Interviewer: The target is an anti-sigma regulatory factor from Pseudonocardia, possibly a single domain of it: MVTVPVRPDPHPVGDPPDAQAWGREPAADGPLLEHRFPGEAARLAAARRELGAWAAATGLDEETVEDLLLASYEAMVNAAEHAYTDGERPVDLSAVCTAGGCVLVTVRDEGRWRPIPADPGHRGRGLAMITNLGDHAEIERGPGGTTVSLWWRR

The starting nanobody, numbered sequentially along its chain, is: QVQLQESGGGLVMTGGSLRLSCAVSGRVSLIAMFAWFRQAPGKEREFVSGMERKSGTTYSADSVKDRFTISRDKTKNTVYLQMNSLKPEDTAVYYCAAILPDQEGGPPPDEGYKYWGQGTQVTVSS

Backbone model:
């Protein structure tokens, strides 16, 4: 006989972070990482290493840094694929500590718009994995490129 | 790849306490939930307690919810099961388990867990 575990009740509105927690405004004198690079594998790997060092210095715990790196790297791989398809265009990576107390990582490409495969990323490397690893995520797609923004609470 | 290794089992008297440990190694970011299961001789394996990795939300079976507490130390990559007020019916092999993300809600049946430890014996005597 399988014992069914007790599910948590659906929470009433808890104290969610206010909408300003997901702002983009950098904290005054906060650390900043900005890179623009071609979407080649060596450059993606170098960007990941630098992002890891940067993120570790922000006070995020090691597990959160690992989540950040996995999500950010997948976003950069996706950006590089967009950039490669339309010539070798750069990938933009930025990371900031926001005034709202989060770490925000932004990955942008200037590749041509193309549909993202509906599903499934059976390897767990699709957009669903990327967005689930962040505390909040926003994806903006348009003819000028794709921007993926990911937030982690500090 | 994720590996789980339990320790801390043993013999304890009724009313006593015991803490089980589960060392977790590998790609922890892939894990959605940690859980403890147990299996007594002649019985089916049953859920004991679980914890969502990201939120820290915990679940416990009704039979143990006031006596057992699941917890986790991220710096040691270790999941614990604190067992208090032990009874002879708690005698079982205890297993640590982990599940990868999927689209379904709630803790799945034991067949939904991808990674299992080898188990540690807990024996509660009168």
């Amino acid at each position: 006989m399988v014992t069914v575990p007790v599910r948590p009740d659906p929470h009433p509105v808890g104290d969610p972070p206010d909408a300003q927690a997901w702002g983009r405004e950098p904290a005054a004198d906060g650390p900043l990482l900005e890179h623009r690079f071609p979407g080649e594998a060596a450059r993606l790997a170098a960007a990941r290493r630098e992002l890891g060092a940067w993120a570790a210095a922000t006070g995020l715990d090691e597990e959160t840094v690992e989540d950040l790196l996995l999500a950010s790297y997948e976003a950069m791989v996706n950006a590089a694929e967009h950039a490669y398809t339309d010539g070798e265009r750069p990938v933009d990576l930025s990371a900031v500590c926001t005034a709202g107390g989060c770490v925000l990582v932004t990955v942008r490409d200037e590749g041509r718009w193309r549909p993202i495969p509906a599903d499934p990323g059976h390897r767990g490397r699709g957009l669903a994995m990327i967005t689930n690893l962040g505390d909040h995520a926003e994806i903006e797609r348009g003819p000028g490129g794709t921007t993926v923004s990911l937030w982690w609470r500090r | 790849q994720v590996q789980l290794q339990e320790s801390g089992g043993g013999l304890v008297m009724t009313g006593g306490s015991l803490r089980l440990s589960c060392a977790v190694s590998g790609r922890v970011s892939l894990i959605a939930m940690f859980a403890w299961f147990r299996q007594a001789p002649g019985k089916e394996r049953e859920f004991v307690s679980g914890m969502e990795r990201k939120s820290g939300t915990t679940y416990s079976a009704d039979s143990v919810k006031d006596r057992f507490t699941i917890s986790r130390d991220k710096t040691k990559n270790t999941v614990y099961l604190q067992m208090n007020s032990l009874k002879p019916e708690d005698t079982a092999v205890y297993y640590c388990a982990a599940i990868l993300p999927d689209q379904e809600g709630g803790p799945p049946p034991d067949e939904g867990y991808k990674y299992w430890g080898q188990g540690t014996q807990v024996t509660v005597s009168s």

Designer: All the structures and binding effects here come from computation, not measurement.

Interviewer: What happens with R53->N, K54->F and G105->W in the nanobody?

Designer: Predicted binding is much weaker, with no reliable pose. In the starting CDR2, R53 forms salt bridges with target E63 and D67, while K54 pairs with target D67 and D135. Removing both positive charges probably leaves this acidic patch without partners. G105, in CDR3, has no steady contact to lose.

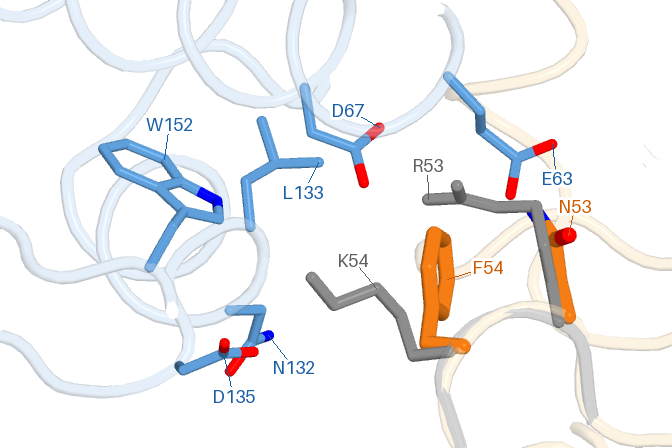
K54->F and R53->N are overlaid on the earlier pose near target E63, D67 and D135, with old side chains gray, new ones orange and target residues blue. Only one of the repeated predictions is pictured each time, with dashes for its possible hydrogen bonds; a bond that most other predictions lack is treated as absent in the text.

Interviewer: And R27->K, R53->N, Y59->F and G106->R?

Designer: Again predicted binding is far weaker, and the placement is uncertain. Originally, R27 in CDR1 grazes target L70, Y59 in CDR2 rests on target P8, and G106 in CDR3 has no stable contact. Losing R53's salt bridges is the likeliest cause, though the four replacements cannot be separated.

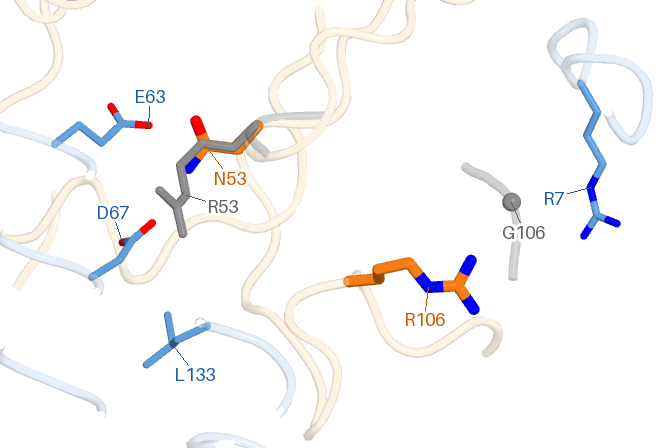
G106->R and R53->N are overlaid on the earlier pose, with target R7, E63 and D67.

Interviewer: How about A32->N, P101->A and G112->N?

Designer: Predicted binding is stronger, so this becomes the working design. In CDR3, P101 has no steady contact, but A101 makes a backbone hydrogen bond to target N132. Removing the proline ring frees a backbone NH and loosens the loop, which may help. Positions 32 and 112 make no lasting contact before or after. As the pose shifts, the binder's S29 packs against target D67, and R53 stops packing on target E63 but keeps its salt bridges.

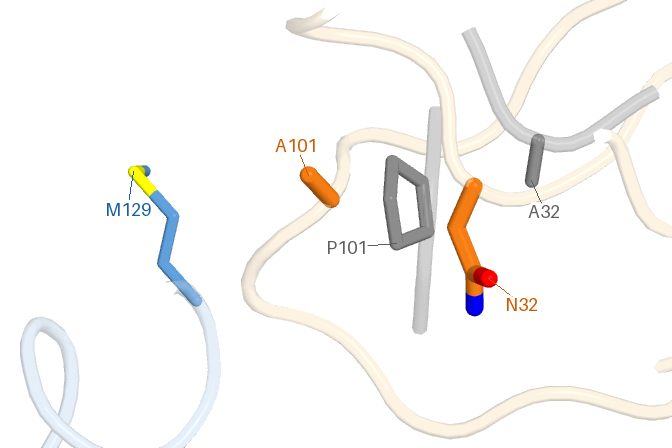
P101->A and A32->N are shown with target M129.

Interviewer: What do R27->K, S29->N and R53->Q do?

Designer: They make predicted binding much weaker and leave no dependable pose. In the working design, S29 in CDR1 hydrogen bonds to both the side chain and backbone of target D67, a close fit that asparagine may disturb. Glutamine cannot supply R53's salt bridges. R27 sits near the like-charged target R48, and lysine keeps that charge.

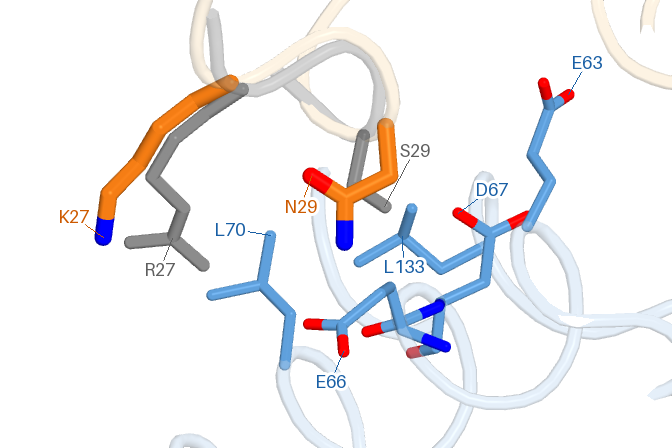
S29->N and R27->K are overlaid on the earlier pose near target E63, E66 and D67.

Interviewer: Take L30->N, R53->S and K54->I.

Designer: This mutant is predicted to bind far more weakly, without a clear pose. L30 in CDR1 only brushes target L70, so the larger loss is probably in CDR2, where neither serine nor isoleucine can balance target E63, D67 and D135.

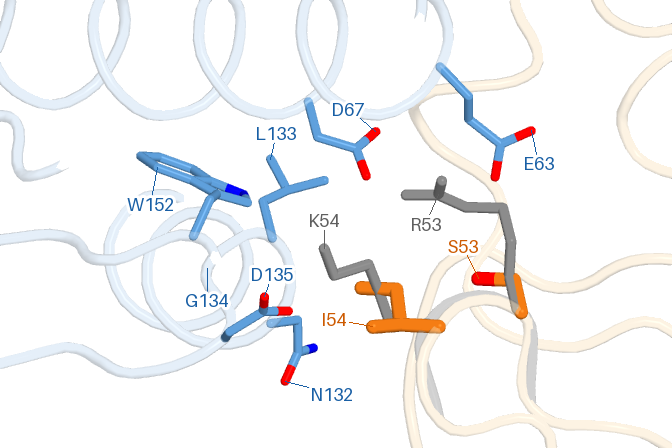
K54->I and R53->S are overlaid on the earlier pose near target E63, D67 and D135.

Interviewer: What about R27->F, K54->Y, A101->Q and Q103->H?

Designer: Much weaker predicted binding, with no trustworthy placement. R53 remains, but tyrosine gives up K54's salt bridges. The mutant also alters A101 and Q103, which respectively bond to and graze target N132. Any relief from removing R27's charge near target R48 appears insufficient.

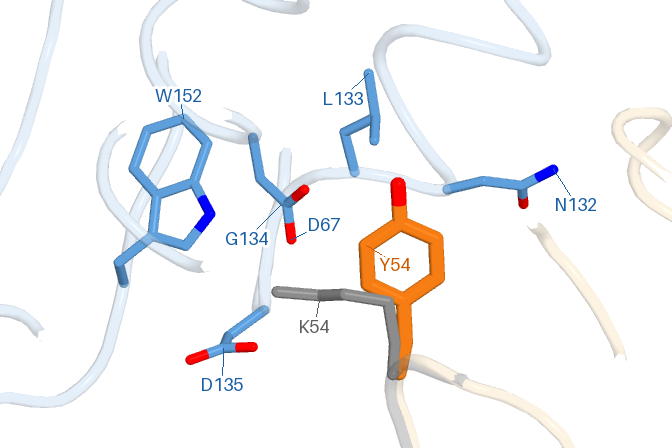
K54->Y is overlaid on the earlier pose near target D67, L133 and D135.

Interviewer: How do L30->Y and D102->Y fare?

Designer: Predicted binding is about the same, and the working design stays. Y30 packs against target L70 and M129, hydrophobic side chains that suit an aromatic ring, where leucine only skims L70. Position 102 in CDR3 touches lightly around target R125 either way. The pose moves, bringing the binder's V28 against target E63 but costing S29 its packing and backbone bond with target D67. The gains and losses may cancel.

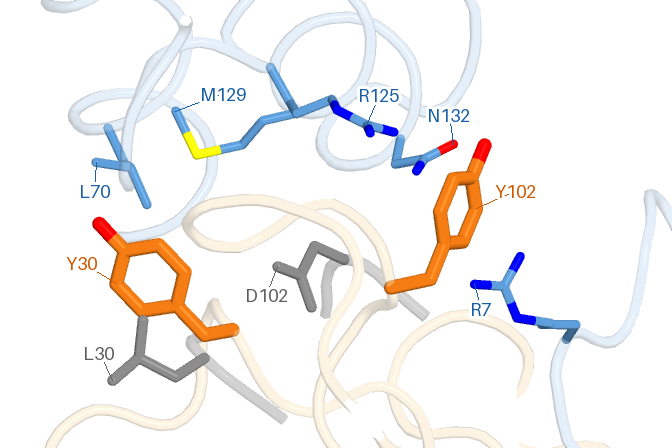
D102->Y and L30->Y appear with target L70, R125 and M129, the old binder overlaid on the new pose.

Interviewer: And R27->Y with S29->Y?

Designer: Predicted binding becomes far weaker, and no pose is convincing. CDR2 is untouched, so CDR1 seems to matter too. A tyrosine ring probably cannot fit where the small S29 meets target D67, though replacing R27 may contribute.

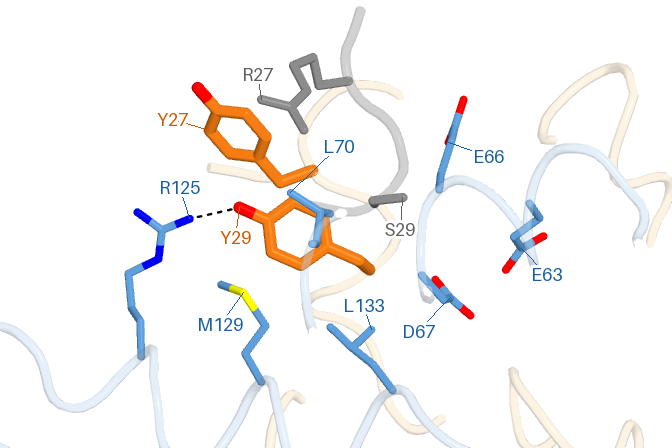
S29->Y and R27->Y are shown with target E63, E66, D67 and L70.

Interviewer: What follows from V28->L, S29->I, L30->A and R53->Y?

Designer: The prediction is much weaker binding with an unresolved pose. V28 and L30 have only glancing contacts, with target E63 and L70 respectively. More tellingly, isoleucine lacks S29's hydroxyl and tyrosine lacks R53's charge, so two partners of target D67 disappear together.

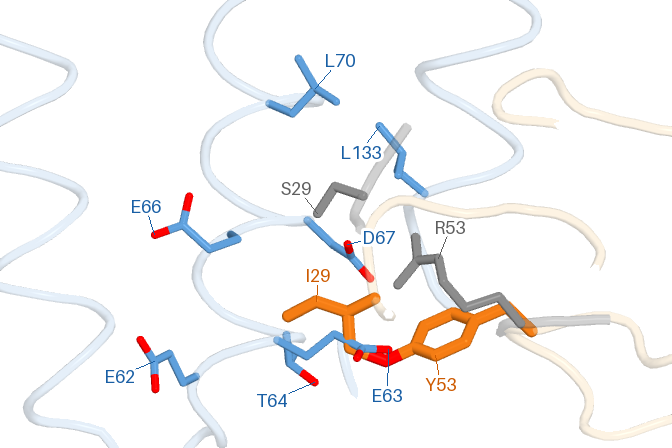
S29->I and R53->Y are overlaid on the earlier pose near target E63, E66 and D67.

Interviewer: Consider V28->Y, K54->L and D102->E.

Designer: Binding is predicted to be far weaker, with no settled placement. V28 and D102 touch the target only lightly in the working design. The main suspect is K54->L, which puts an oily side chain where a positive charge bridges target D67 and D135.

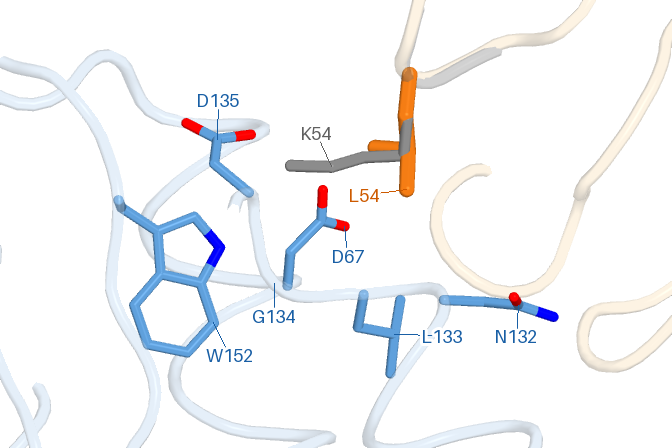
K54->L is overlaid on the earlier pose near target D67, L133 and D135.

Interviewer: What about S29->L and A101->L?

Designer: Predicted binding is much weaker here too, and the pose is unreliable. Leucine cannot reproduce the S29 hydroxyl's bonding to target D67. It could in principle keep A101's backbone bond to target N132, but its bulk may interfere.

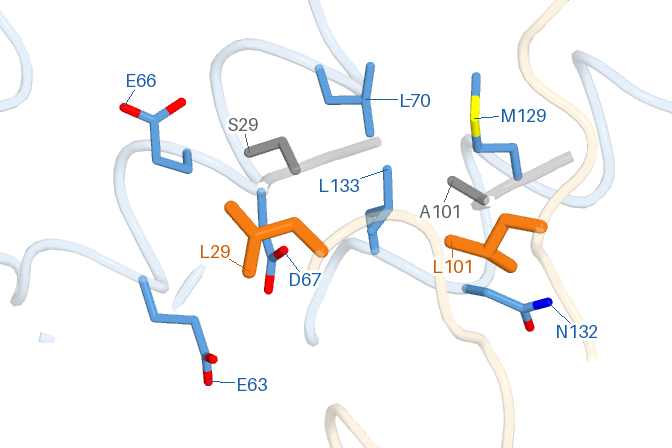
S29->L and A101->L are shown with target D67, L70, M129 and N132.

Interviewer: And K54->R with P108->S?

Designer: This pair gives stronger predicted binding, and both replacements enter the working design. R54 keeps the salt bridges to target D67 and D135, adds a hydrogen bond to target T64, and packs on target L133 in place of lysine's bond to that backbone. Arginine's broad charged tip plausibly serves more partners at once. Position 108 in CDR3 has no steady contact either way, though it could affect the loop. Elsewhere, V28 packs on target E63 and D102 on target R125, while S29 loses its packing and backbone bond with target D67.

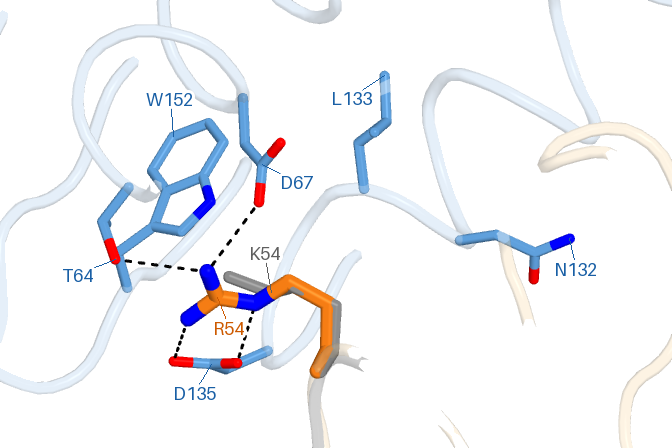
K54->R appears with target T64, D67, L133 and D135, the old binder overlaid on the new pose.

Interviewer: What comes of M33->I, E52->K, Q103->F and E104->N?

Designer: Predicted binding is stronger, and all four are carried forward. In CDR3, E104 has no steady contact, whereas N104 packs on target A128 and hydrogen bonds to target N132, a natural pairing of amides. F103 keeps the backbone bond to N132 that Q103 has by this stage. I33 in CDR1 and K52 in CDR2, like their predecessors, make no lasting contact.

The pose shifts, giving R27 a salt bridge to target E66 and packing A101 on target L133. Binder F47, T58 and Y59 let go of target V6, D9 and P8, so those contacts seem dispensable. No single replacement can take the credit.

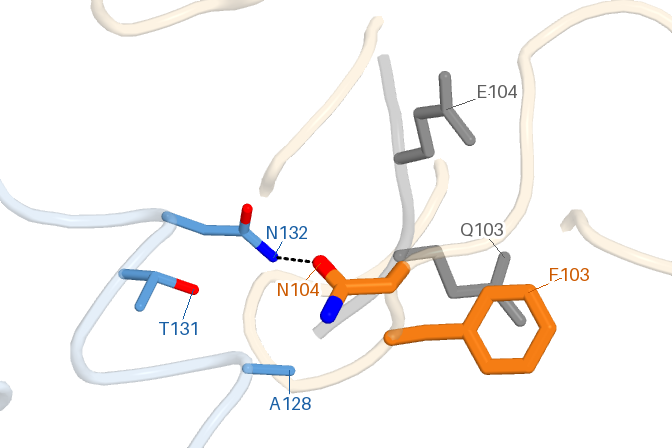
E104->N and Q103->F are shown with target A128, T131 and N132.

Interviewer: How about N32->Q, R53->K and A101->S?

Designer: Predicted binding is far weaker, and the nanobody sits differently. K53 has no steady contact despite its charge, suggesting that arginine's reach and shape matter. S101 merely grazes target E66, losing A101's hold on target N132 and L133. Position 32 in CDR1 trades packing on target N132 for contacts with target E66, D67 and L70, which apparently do not compensate.

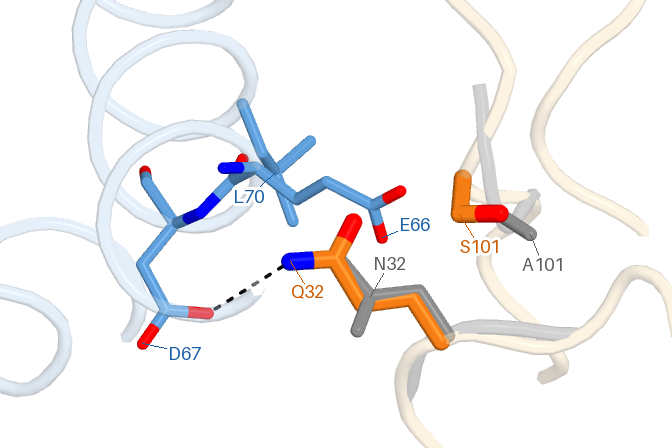
N32->Q and A101->S appear with target E66, D67 and L70, the old binder overlaid on the new pose.

Interviewer: What do R27->S, R54->Y and F103->I do?

Designer: They leave predicted binding much weaker, without a credible pose. Serine cannot form R27's salt bridge to target E66, nor tyrosine R54's bridges to target D67 and D135. F103 bonds to target N132 through its backbone, so isoleucine's effect is harder to judge.

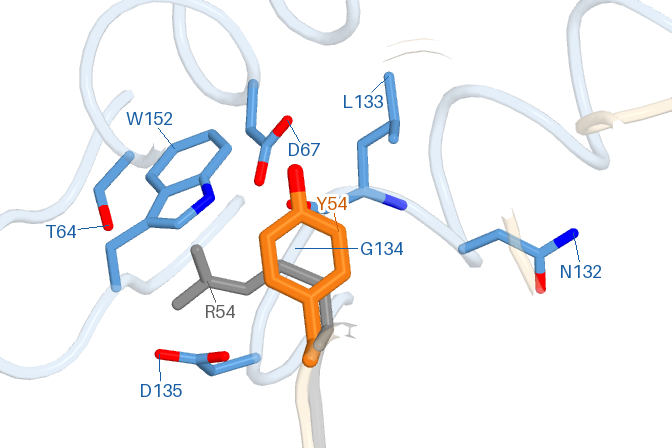
R54->Y is overlaid on the earlier pose near target T64, D67 and D135.

Interviewer: And R54->K, F103->R and N112->S?

Designer: Far weaker binding is predicted, with a shifted pose. K54 retains the salt bridges and packing but loses the hydrogen bond to target T64. R103 keeps the backbone bond to target N132, yet brings a positive charge close to target R125, which probably repels it. N104 also comes off target A128, while position 112 still has no steady contact.

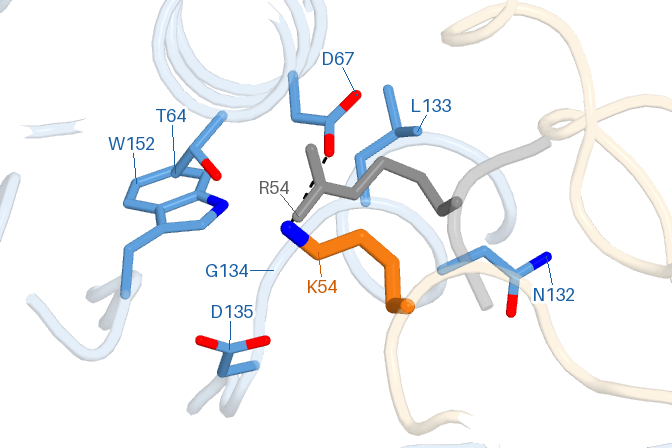
R54->K is shown with target T64, D67, L133 and D135.

Interviewer: What about S29->N, N32->L, R54->K and D102->R?

Designer: Predicted binding is much weaker, and the placement is unclear. D102 forms a salt bridge with target R125 in the working design, so reversing its charge likely turns attraction into repulsion. S29's contacts with target E66 and D67, N32's packing on target N132 and R54's bond to target T64 are all at risk too.

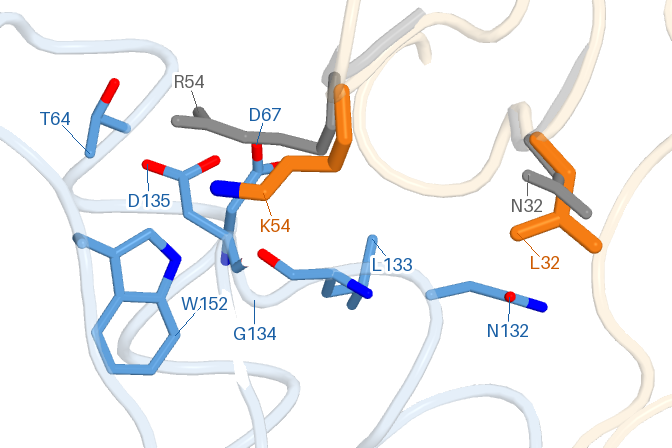
R54->K and N32->L are overlaid on the earlier pose, with target T64, D67, N132 and D135.

Interviewer: Which design is best overall?

Designer: The one completed by M33->I, E52->K, Q103->F and E104->N. Its modelled interface is confident, and its predicted binding is far stronger than the start's: QVQLQESGGGLVMTGGSLRLSCAVSGRVSLINIFAWFRQAPGKEREFVSGMKRRSGTTYSADSVKDRFTISRDKTKNTVYLQMNSLKPEDTAVYYCAAILADFNGGPSPDENYKYWGQGTQVTVSS

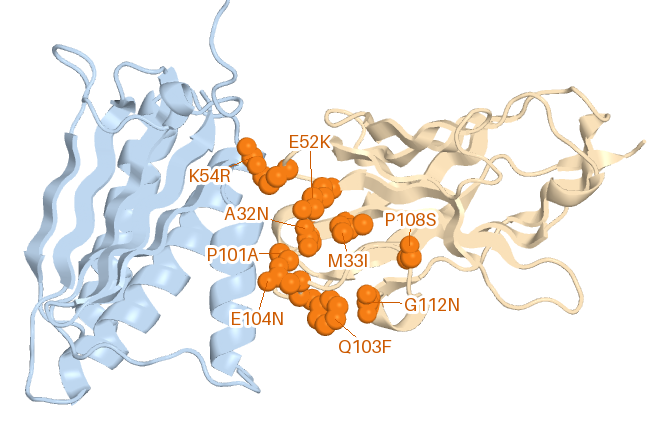
The whole final complex shows the target in pale blue, the binder in pale orange and side chains that differ from the start as orange spheres.

Interviewer: What does this target want from a binder?

Designer: The predictions favor positive side chains facing its acidic patch: R53 and R54 across target E63, D67 and D135, R27 at target E66, and framework R72 and K74 at target E63, with K74 also reaching target D61. They favor a small hydroxyl at binder position 29 beside target D67, with V28 packed on target E63. Around target N132 and L133, they favor alanine at 101, backbone hydrogen bonds from 101 and 103, and asparagine at 32 and 104, with the acidic D102 meeting target R125.

They disfavor replacing arginine at 53, removing the charge at 54, enlarging 29, and placing positive charges at 102 or 103. Since every mutant combines replacements, these preferences remain inferences.